Student: A glutamate wedged between two glycines stands out in this target, an aldo/keto reductase from Bacillota.

The target sequence is: MEYRILGRTGIKVSAIGIGGEGFEKKSYEDCQAIIDCAFKEGINFIDIYNSNPEVRNNVGKALRKYPRRSFVIEGHLCSTWDDGQYRRTRNFDETVNSFEDLLTRMQLDYVDVGMIHYVDEQKDFDTIFAGEIIKYANELKEKGLIKAIGISNP

The starting minibinder is: MSFFIDIYSFLLKLNNDKDDEEVLEDLDEALEDYIEEAGIDDEEIIEELEEFVEDISDDILRLLKEFKKVSPNLSIVDFIEKYIKNR

Predicted starting complex, target first:
């Protein structure tokens, strides 16, 4: 397994991470088995991009047996879950509620990366950086609830 | 803005019942789809991504075989390949 330093954070991540969609509709026991296998094989990076409450519960429980500093969690801002499906959002209240739900369900004091989801247009970029979303992300970083801020593109 | 992370990453959804040839084909297709969707036209970046995918291919094949041993009924395992530009 190859490892990379994540941007300028000093955080070492495996070059291959595990996504959140493969955990959907799995039992807790299957989620635990997936995480145990991934960590045994040298993966230390998990990206729960899909905001799925059941995945958050199961993955959060599975991580309890590992030291917090042994793994790297990426969580997303501007993503939410409604009607059984992931959805991108720029709504501030939805963003706050989804991020608080992430920390609560996974029983985490922080995530390593707070990723701003799907910035694909200049208008969208201007809205994020002129508005409440980036201010919220900076507040999270100041409080130590995220260690780094990132932006994902399509 | 000292917090920005510039990462190339793509999602690879694989079933743990595929053979090595099928997995390698899926990996090549995922890279091609990512390059097109992200609008990447810089030849140097494309070559770096191609080298990166070659470097991780044995790891992906090994990972799927290990997942099959522990959870043989998994229908999907999704991987996120991370490439960090400008170190």
């Amino acid at each position: 397994m190859e490892y990379r330093i994540l941007g300028r954070t000093g955080i070492k991540v495996s070059a291959i991470g595990i996504g959140g969609e493969g955990f959907e509709k799995k039992s807790y026991e299957d989620c635990q088995a997936i995480i145990d296998c991934a960590f045994k094989e040298g993966i230390n990076f998990i990206d729960i991009y899909n905001s799925n409450p059941e995945v958050r519960n199961n993955v959060g429980k599975a991580l309890r047996k590992y030291p917090r500093r042994s793994f790297v969690i990426e969580g997303h801002l501007c993503s939410t879950w409604d009607d059984g499906q992931y959805r991108r959002t720029r709504n501030f209240d939805e963003t706050v509620n989804s991020f608080e739900d992430l920390l609560t369900r996974m029983q985490l004091d922080y995530v390593d990366v707070g990723m701003i989801h799907y910035v694909d247009e200049q208008k969208d970029f201007d809205t994020i950086f002129a508005g409440e979303i980036i201010k919220y992300a900076n507040e999270l970083k100041e409080k130590g609830l995220i260690k780094a801020i990132g932006i994902s593109n399509p | 803005m000292s917090f920005f992370i510039d990462i190339y990453s793509f999602l690879l959804k694989l079933n743990n019942d595929k053979d090595d040839e099928e997995v390698l084909e899926d990996l090549d297709e995922a890279l091609e789809d990512y390059i097109e969707e992200a609008g990447i036209d810089d030849e140097e970046i494309i070559e770096e991504l191609e080298e990166f995918v070659e470097d991780i291919s044995d790891d992906i094949l090994r990972l799927l075989k290990e997942f099959k041993k522990v959870s043989p009924n998994l229908s999907i395992v999704d991987f996120i390949e991370k490439y960090i530009k400008n170190r």

How do they meet?

Tutor: That glutamate is the target's Glu21. A binder strand pairs with the target's backbone from Ala15 to Gly19, while a binder helix covers target Ile16, Cys37 and Glu41. All structures and outcomes here come from computational prediction, with nothing measured in a lab. Mutations are always in the binder, and the residues they touch are the target's.

Student: What does p.Asp59Tyr + p.Arg62Asn + p.Asp78Tyr + p.Ile84Asp do?

Tutor: It is predicted to bind more weakly. Tyr59 gains packing, but the pose shifts, Asn62 reduces a salt bridge with Glu41 to a hydrogen bond, and Tyr78 loses the aspartate's hydrogen bonds to Gly19, Gly22 and Tyr49.

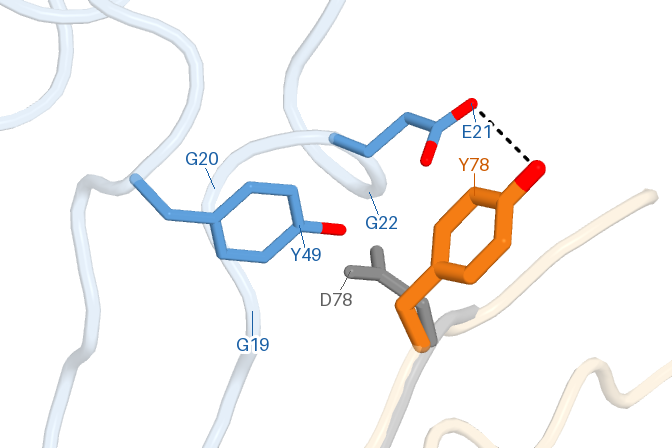
Binder p.Asp78Tyr, old side chain gray and new orange, with target Gly19, Glu21 and Tyr49 in blue. Throughout, dashed lines are the polar contacts of just the one model drawn; some don't hold up in repeat predictions, and the text doesn't count them.

Student: And p.Phe3Arg + p.Arg62Glu?

Tutor: The predicted effect is strongly negative. Originally Phe3 rests on Ile149 and Arg62 pairs with Glu41. Glu62 might repel that glutamate, but no reliable complex emerges to check.

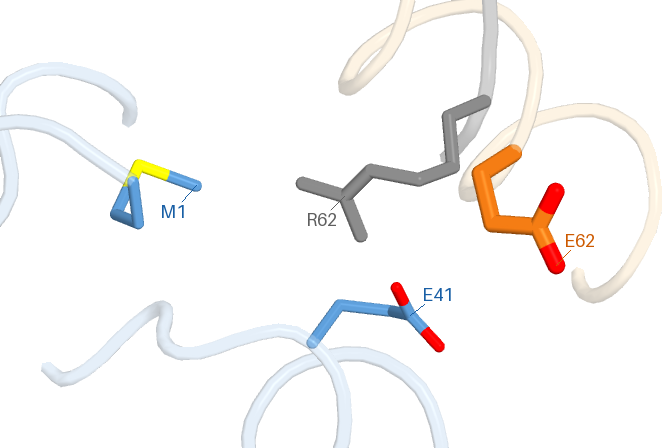
Binder p.Arg62Glu with target Met1 and Glu41.

Student: What about p.Phe3Asp + p.Lys13Leu + p.Asp17Glu + p.Val70Ile?

Tutor: It comes out behind in the prediction. The binder docks differently: position 3 leaves Ile149, Leu13 cannot keep lysine's salt bridge to Glu21, and position 70 moves from Cys37 to Ala33 and Ile34.

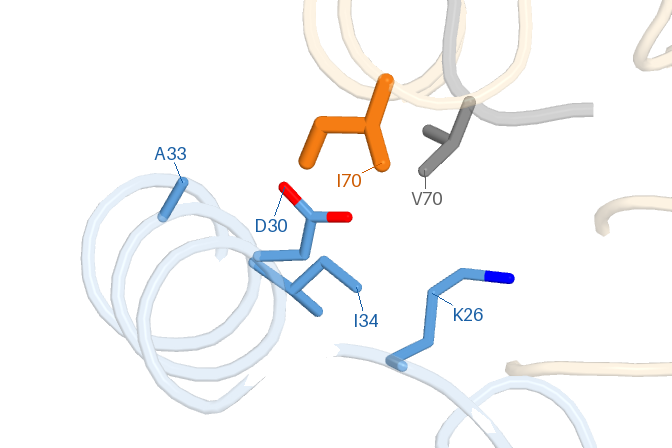
Binder p.Val70Ile with target Ala33 and Ile34, the old binder overlaid on the new pose.

Student: How does p.Ile5Thr + p.Glu66Tyr fare?

Tutor: It is predicted to be very damaging. Ile5 originally touches target Leu6, and Glu66 lies against Glu41. The variant cannot be placed dependably, so contacts offer no explanation.

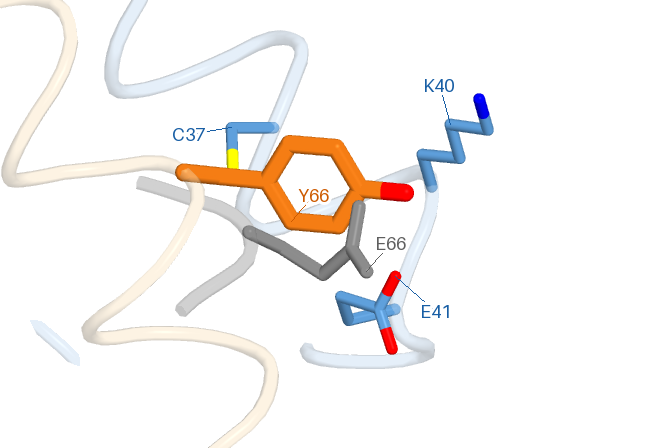
Binder p.Glu66Tyr with target Cys37, Lys40 and Glu41.

Student: And p.Ser2Phe + p.Glu66Lys + p.Leu74Thr + p.Glu81Pro?

Tutor: This is predicted to bind much more tightly and becomes the best design so far, so all four mutations carry forward. Lys66, on the helix, removes a negative charge beside Glu41, plausibly easing repulsion. Loop residue Thr74 settles against Lys26, while Phe2 and Pro81 only graze the target. Their contributions cannot be separated.

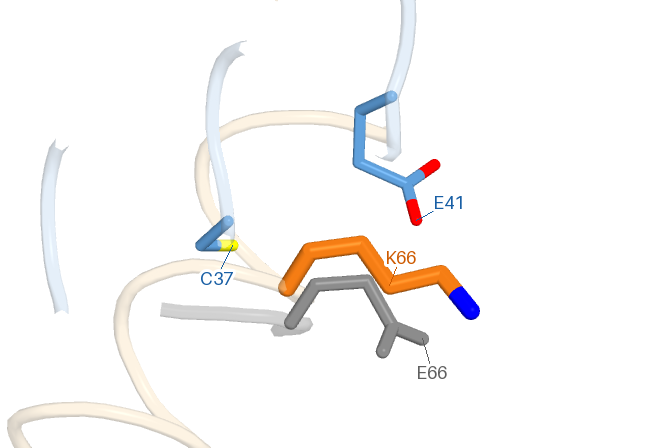
Binder p.Glu66Lys with target Cys37 and Glu41.

Student: From there, what does p.Phe2Arg + p.Val70Ile do?

Tutor: It falls far behind in the prediction. Ile70 adds contact with Ile34, but Arg2 finds no steady partner, the pose shifts, and binder Ile5 and Leu11 lose their packing. Either mutation could be responsible.

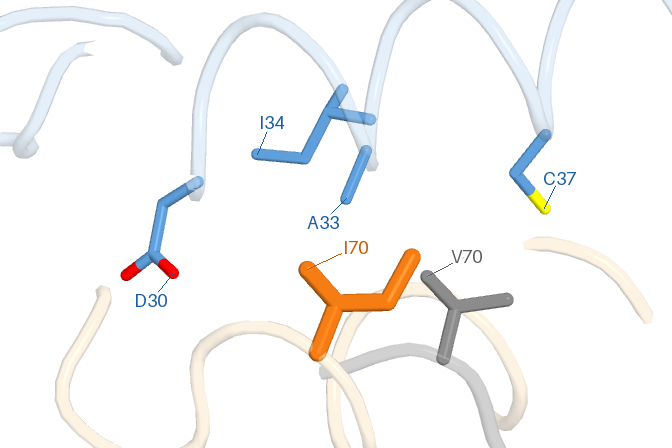
Binder p.Val70Ile with target Ala33, Ile34 and Cys37.

Student: What of p.Ala38Leu + p.Ile60Asn + p.Phe67Tyr + p.Tyr83Trp?

Tutor: Predicted binding is much weaker, with no trustworthy pose. Beforehand, Ile60 covers Ile16, and Phe67 nestles among target Ile18, Ile34, Cys37 and Ala38. Burying polar groups in that greasy patch is probably costly.

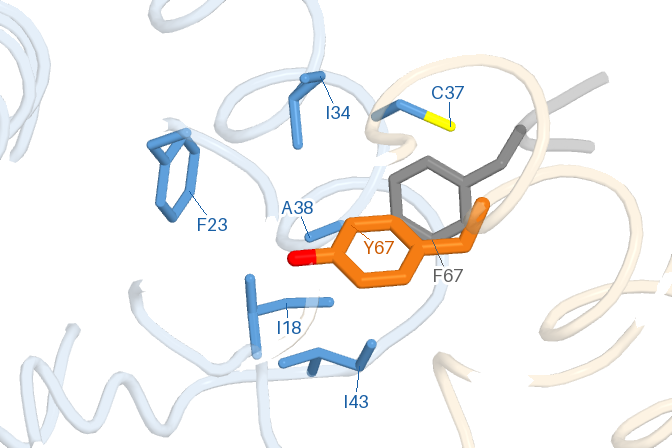
Binder p.Phe67Tyr, overlaid on the earlier pose, with target Ile18, Ile34, Cys37 and Ala38.

Student: And p.Lys66Arg + p.Asp78Tyr + p.Pro81Met + p.Asn86His?

Tutor: The predicted effect is negative. Arg66 forms a salt bridge with Glu41, but Tyr78 gives up hydrogen bonds to Glu21 and Tyr49, and His86 drops those to the backbone of target Ile5 and Gly7. Those losses may outweigh the gain.

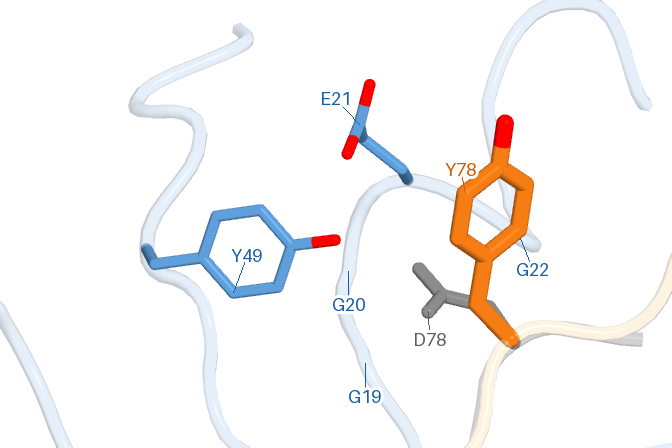
Binder p.Asp78Tyr with target Glu21, Gly22 and Tyr49.

Student: How about p.Asp78Phe + p.Asn86Thr?

Tutor: It is predicted to be damaging. Phe78 abandons the aspartate's hydrogen bonds for hydrophobic Ile16 and Ile18, and binder Val77 takes over pairing with Gly19, suggesting that the strand slips. Thr86 loses touch with the target.

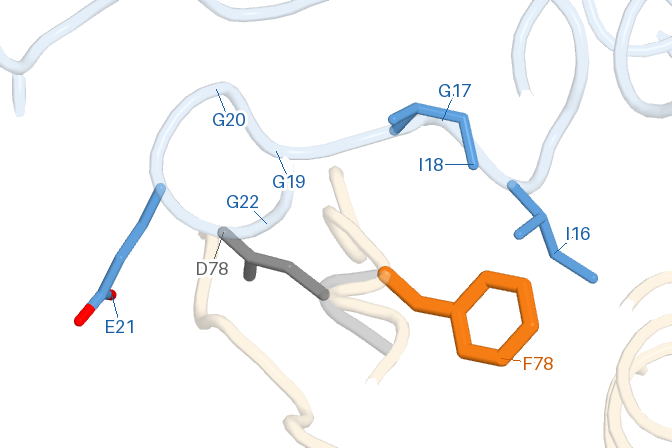
Binder p.Asp78Phe with target Ile16, Ile18 and Gly19.

Student: What happens with p.Ile5Ser + p.Leu11Lys?

Tutor: It comes out ahead in the prediction, and both loop mutations join the best design so far. Ser5 relinquishes packing against Leu6 and Gly7. Lys11 still lies on Tyr49 and adds a hydrogen bond to Tyr86, so a long chain with a polar tip may suit this spot. Elsewhere, binder Ser71 gains a hydrogen bond to Asp30.

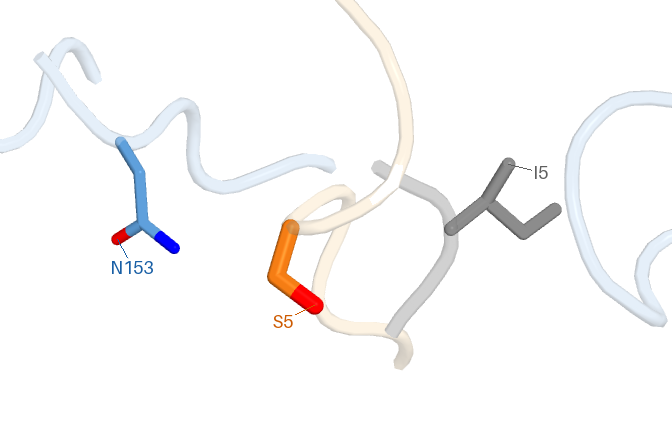
Binder p.Ile5Ser with target Asn153, the old binder overlaid on the new pose.

Student: And p.Met1Asn + p.Ile60Leu?

Tutor: The pair is predicted to be tolerated, changing little, and is not kept. Leu60 preserves the hydrophobic contact with Ile16. Asn1 sheds methionine's packing against Phe129, Ile134 and Ile149, which therefore seems dispensable.

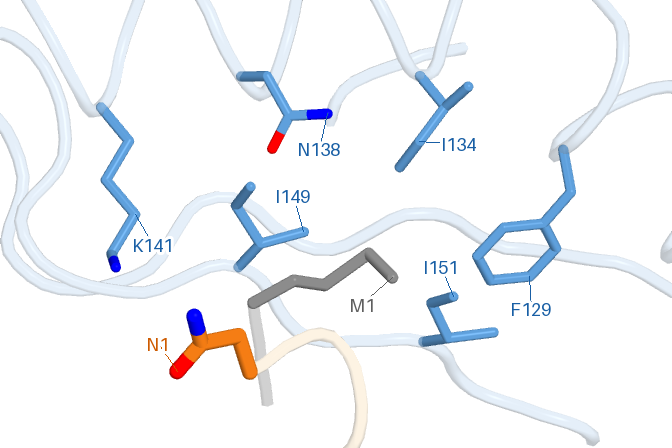
Binder p.Met1Asn with target Phe129, Ile134 and Ile149.

Student: What does p.Ile7Trp + p.Asp78His give?

Tutor: It is predicted to bind far more weakly. Trp7 reaches beyond Leu6 to target Gly7 and Gly150, but His78 merely brushes the target strand, without aspartate's hydrogen bonds. The pose shifts, and Lys11 loses its bond to Tyr86.

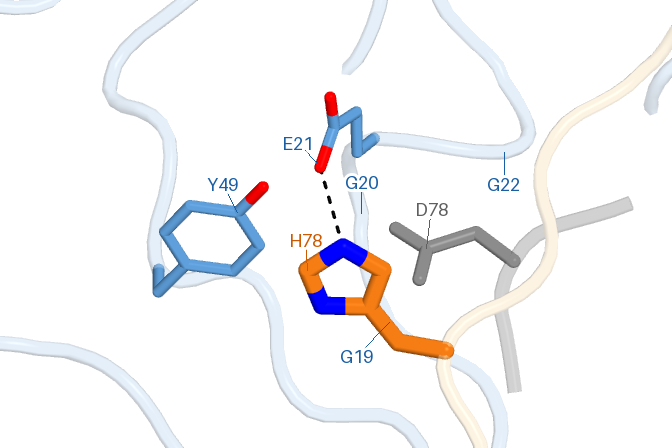
Binder p.Asp78His with target Gly19, Glu21 and Tyr49.

Student: And p.Phe2Glu + p.Lys11Pro + p.Thr74Ala + p.Asp78Lys?

Tutor: The prediction puts it far behind. In a shifted pose, Glu2 loses backbone pairing with Ile149, Pro11 leaves both tyrosines, Ala74 leaves Lys26, and Lys78 only skims Gly17 and Gly19. Too much changes to blame one mutation.

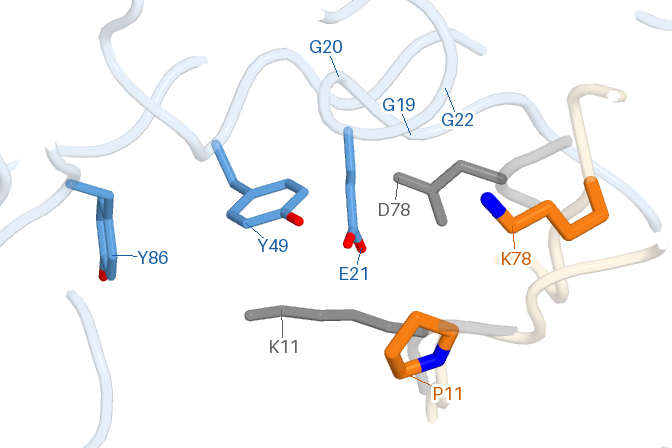
Binder p.Asp78Lys + p.Lys11Pro with target Glu21, Tyr49 and Tyr86.

Student: How does p.Phe52Asp + p.Asp78Thr do?

Tutor: Its predicted effect is sharply negative. On the helix, Asp52 exchanges packing against Ala15 for a salt bridge to Arg4, but also approaches the target's negative Glu2. Thr78 pairs with Gly17 instead of Gly19, apparently pulling the strand out of register.

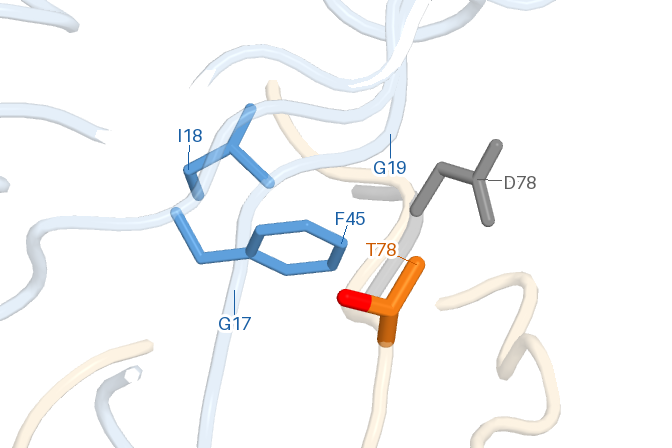
Binder p.Asp78Thr with target Gly17, Gly19 and Phe45, the old binder overlaid on the new pose.

Student: What about p.Phe2His + p.Phe4Leu?

Tutor: Predicted binding is about the same, so neither is kept. His2 loses the backbone bond to Ile149, while Leu4 pairs with Ile149 and Ile151. This loop seems able to rearrange and compensate.

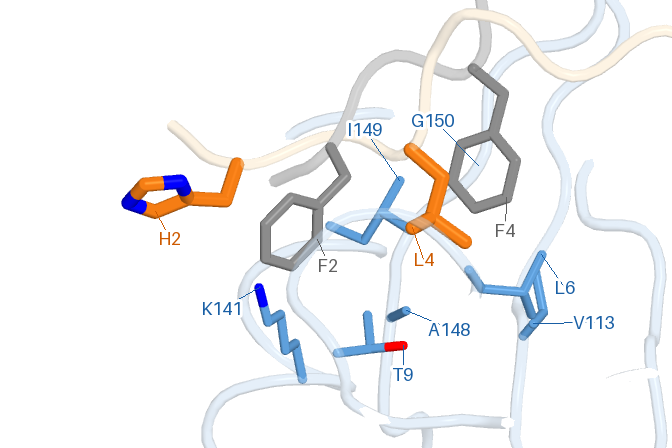
Binder p.Phe2His + p.Phe4Leu with target Leu6, Val113 and Ile149.

Student: And p.Phe3Asp + p.Phe4Asp?

Tutor: It comes out level in the prediction and is not carried forward. Aromatic contacts with target Phe129, Ile151, Leu6 and Gly150 disappear, but Asp4 forms a salt bridge with Arg8 and binder Phe2 moves onto Leu6, perhaps making up the difference.

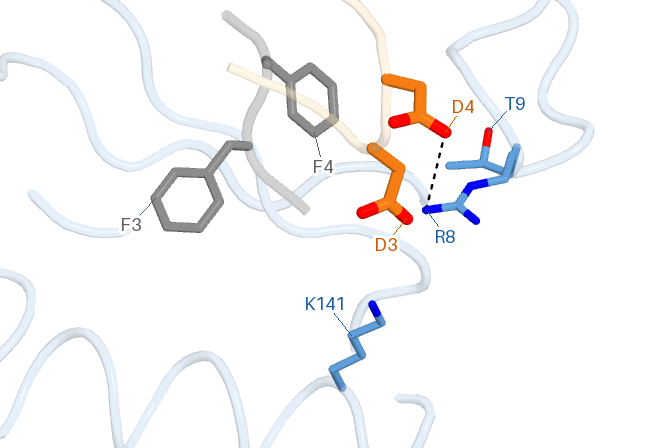
Binder p.Phe3Asp + p.Phe4Asp with target Arg8 and Thr9, the old binder overlaid on the new pose.

Student: What comes of p.Met1Thr + p.Thr74Glu + p.Asp78Lys + p.Phe79Tyr?

Tutor: It is predicted to be highly damaging. Lys78 makes a salt bridge with Glu21 but loses aspartate's hydrogen bonds, Tyr79 loosens from Ile16 and Ile18, and Thr1 detaches. Complementing the glutamate's charge appears insufficient to offset all that.

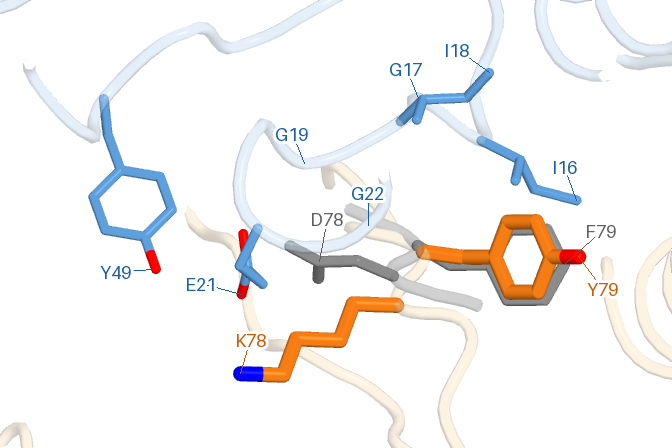
Binder p.Asp78Lys + p.Phe79Tyr with target Ile16, Ile18, Glu21 and Tyr49.

Student: Which design is best overall?

Tutor: The one carrying p.Ser2Phe + p.Ile5Ser + p.Leu11Lys + p.Glu66Lys + p.Leu74Thr + p.Glu81Pro. Its interface is confidently modelled, and it is predicted to bind much more tightly than the start.

Its sequence is: MFFFSDIYSFKLKLNNDKDDEEVLEDLDEALEDYIEEAGIDDEEIIEELEEFVEDISDDILRLLKKFKKVSPNTSIVDFIPKYIKNR

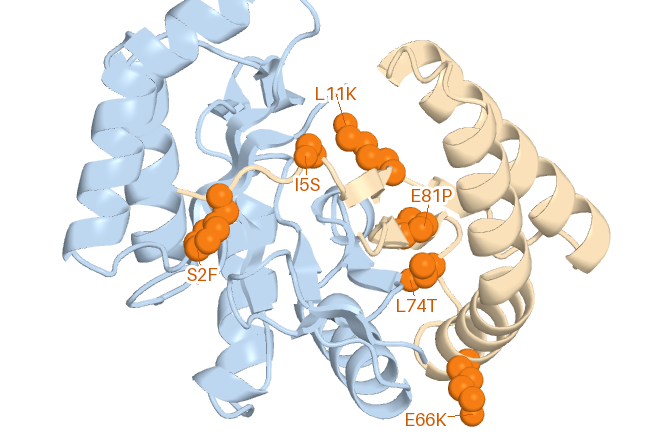
The final complex, target pale blue and binder pale orange, with side chains that differ from the start as orange spheres.

Student: So what does this target want from a binder?

Tutor: The predictions favor a strand whose Asp78, Ile80 and Lys82 pair with the backbone of target Gly19, Gly17 and Ala15. Aspartate seems to suit position 78 despite Glu21's nearby charge, probably because it is short and accepts hydrogen bonds from Tyr49 and the backbone of Glu21 and Gly22. Every variant replacing it falls behind, although each carries other mutations too.

They also favor hydrophobic side chains at binder positions 56, 60, 63, 67 and 79, covering the patch around target Ile16, Ile18 and Ile34. Positive charges line the rim: Arg62 and Lys66 face Glu41, Lys13 faces Glu21, and Lys11 reaches Tyr49 and Tyr86. The binder's first few residues accept several substitutions, apparently when neighbors can take over their contacts.

The predictions argue against mutations that shift the strand's register, put polar groups on the hydrophobic patch, or set a negative charge opposite the target's Glu41.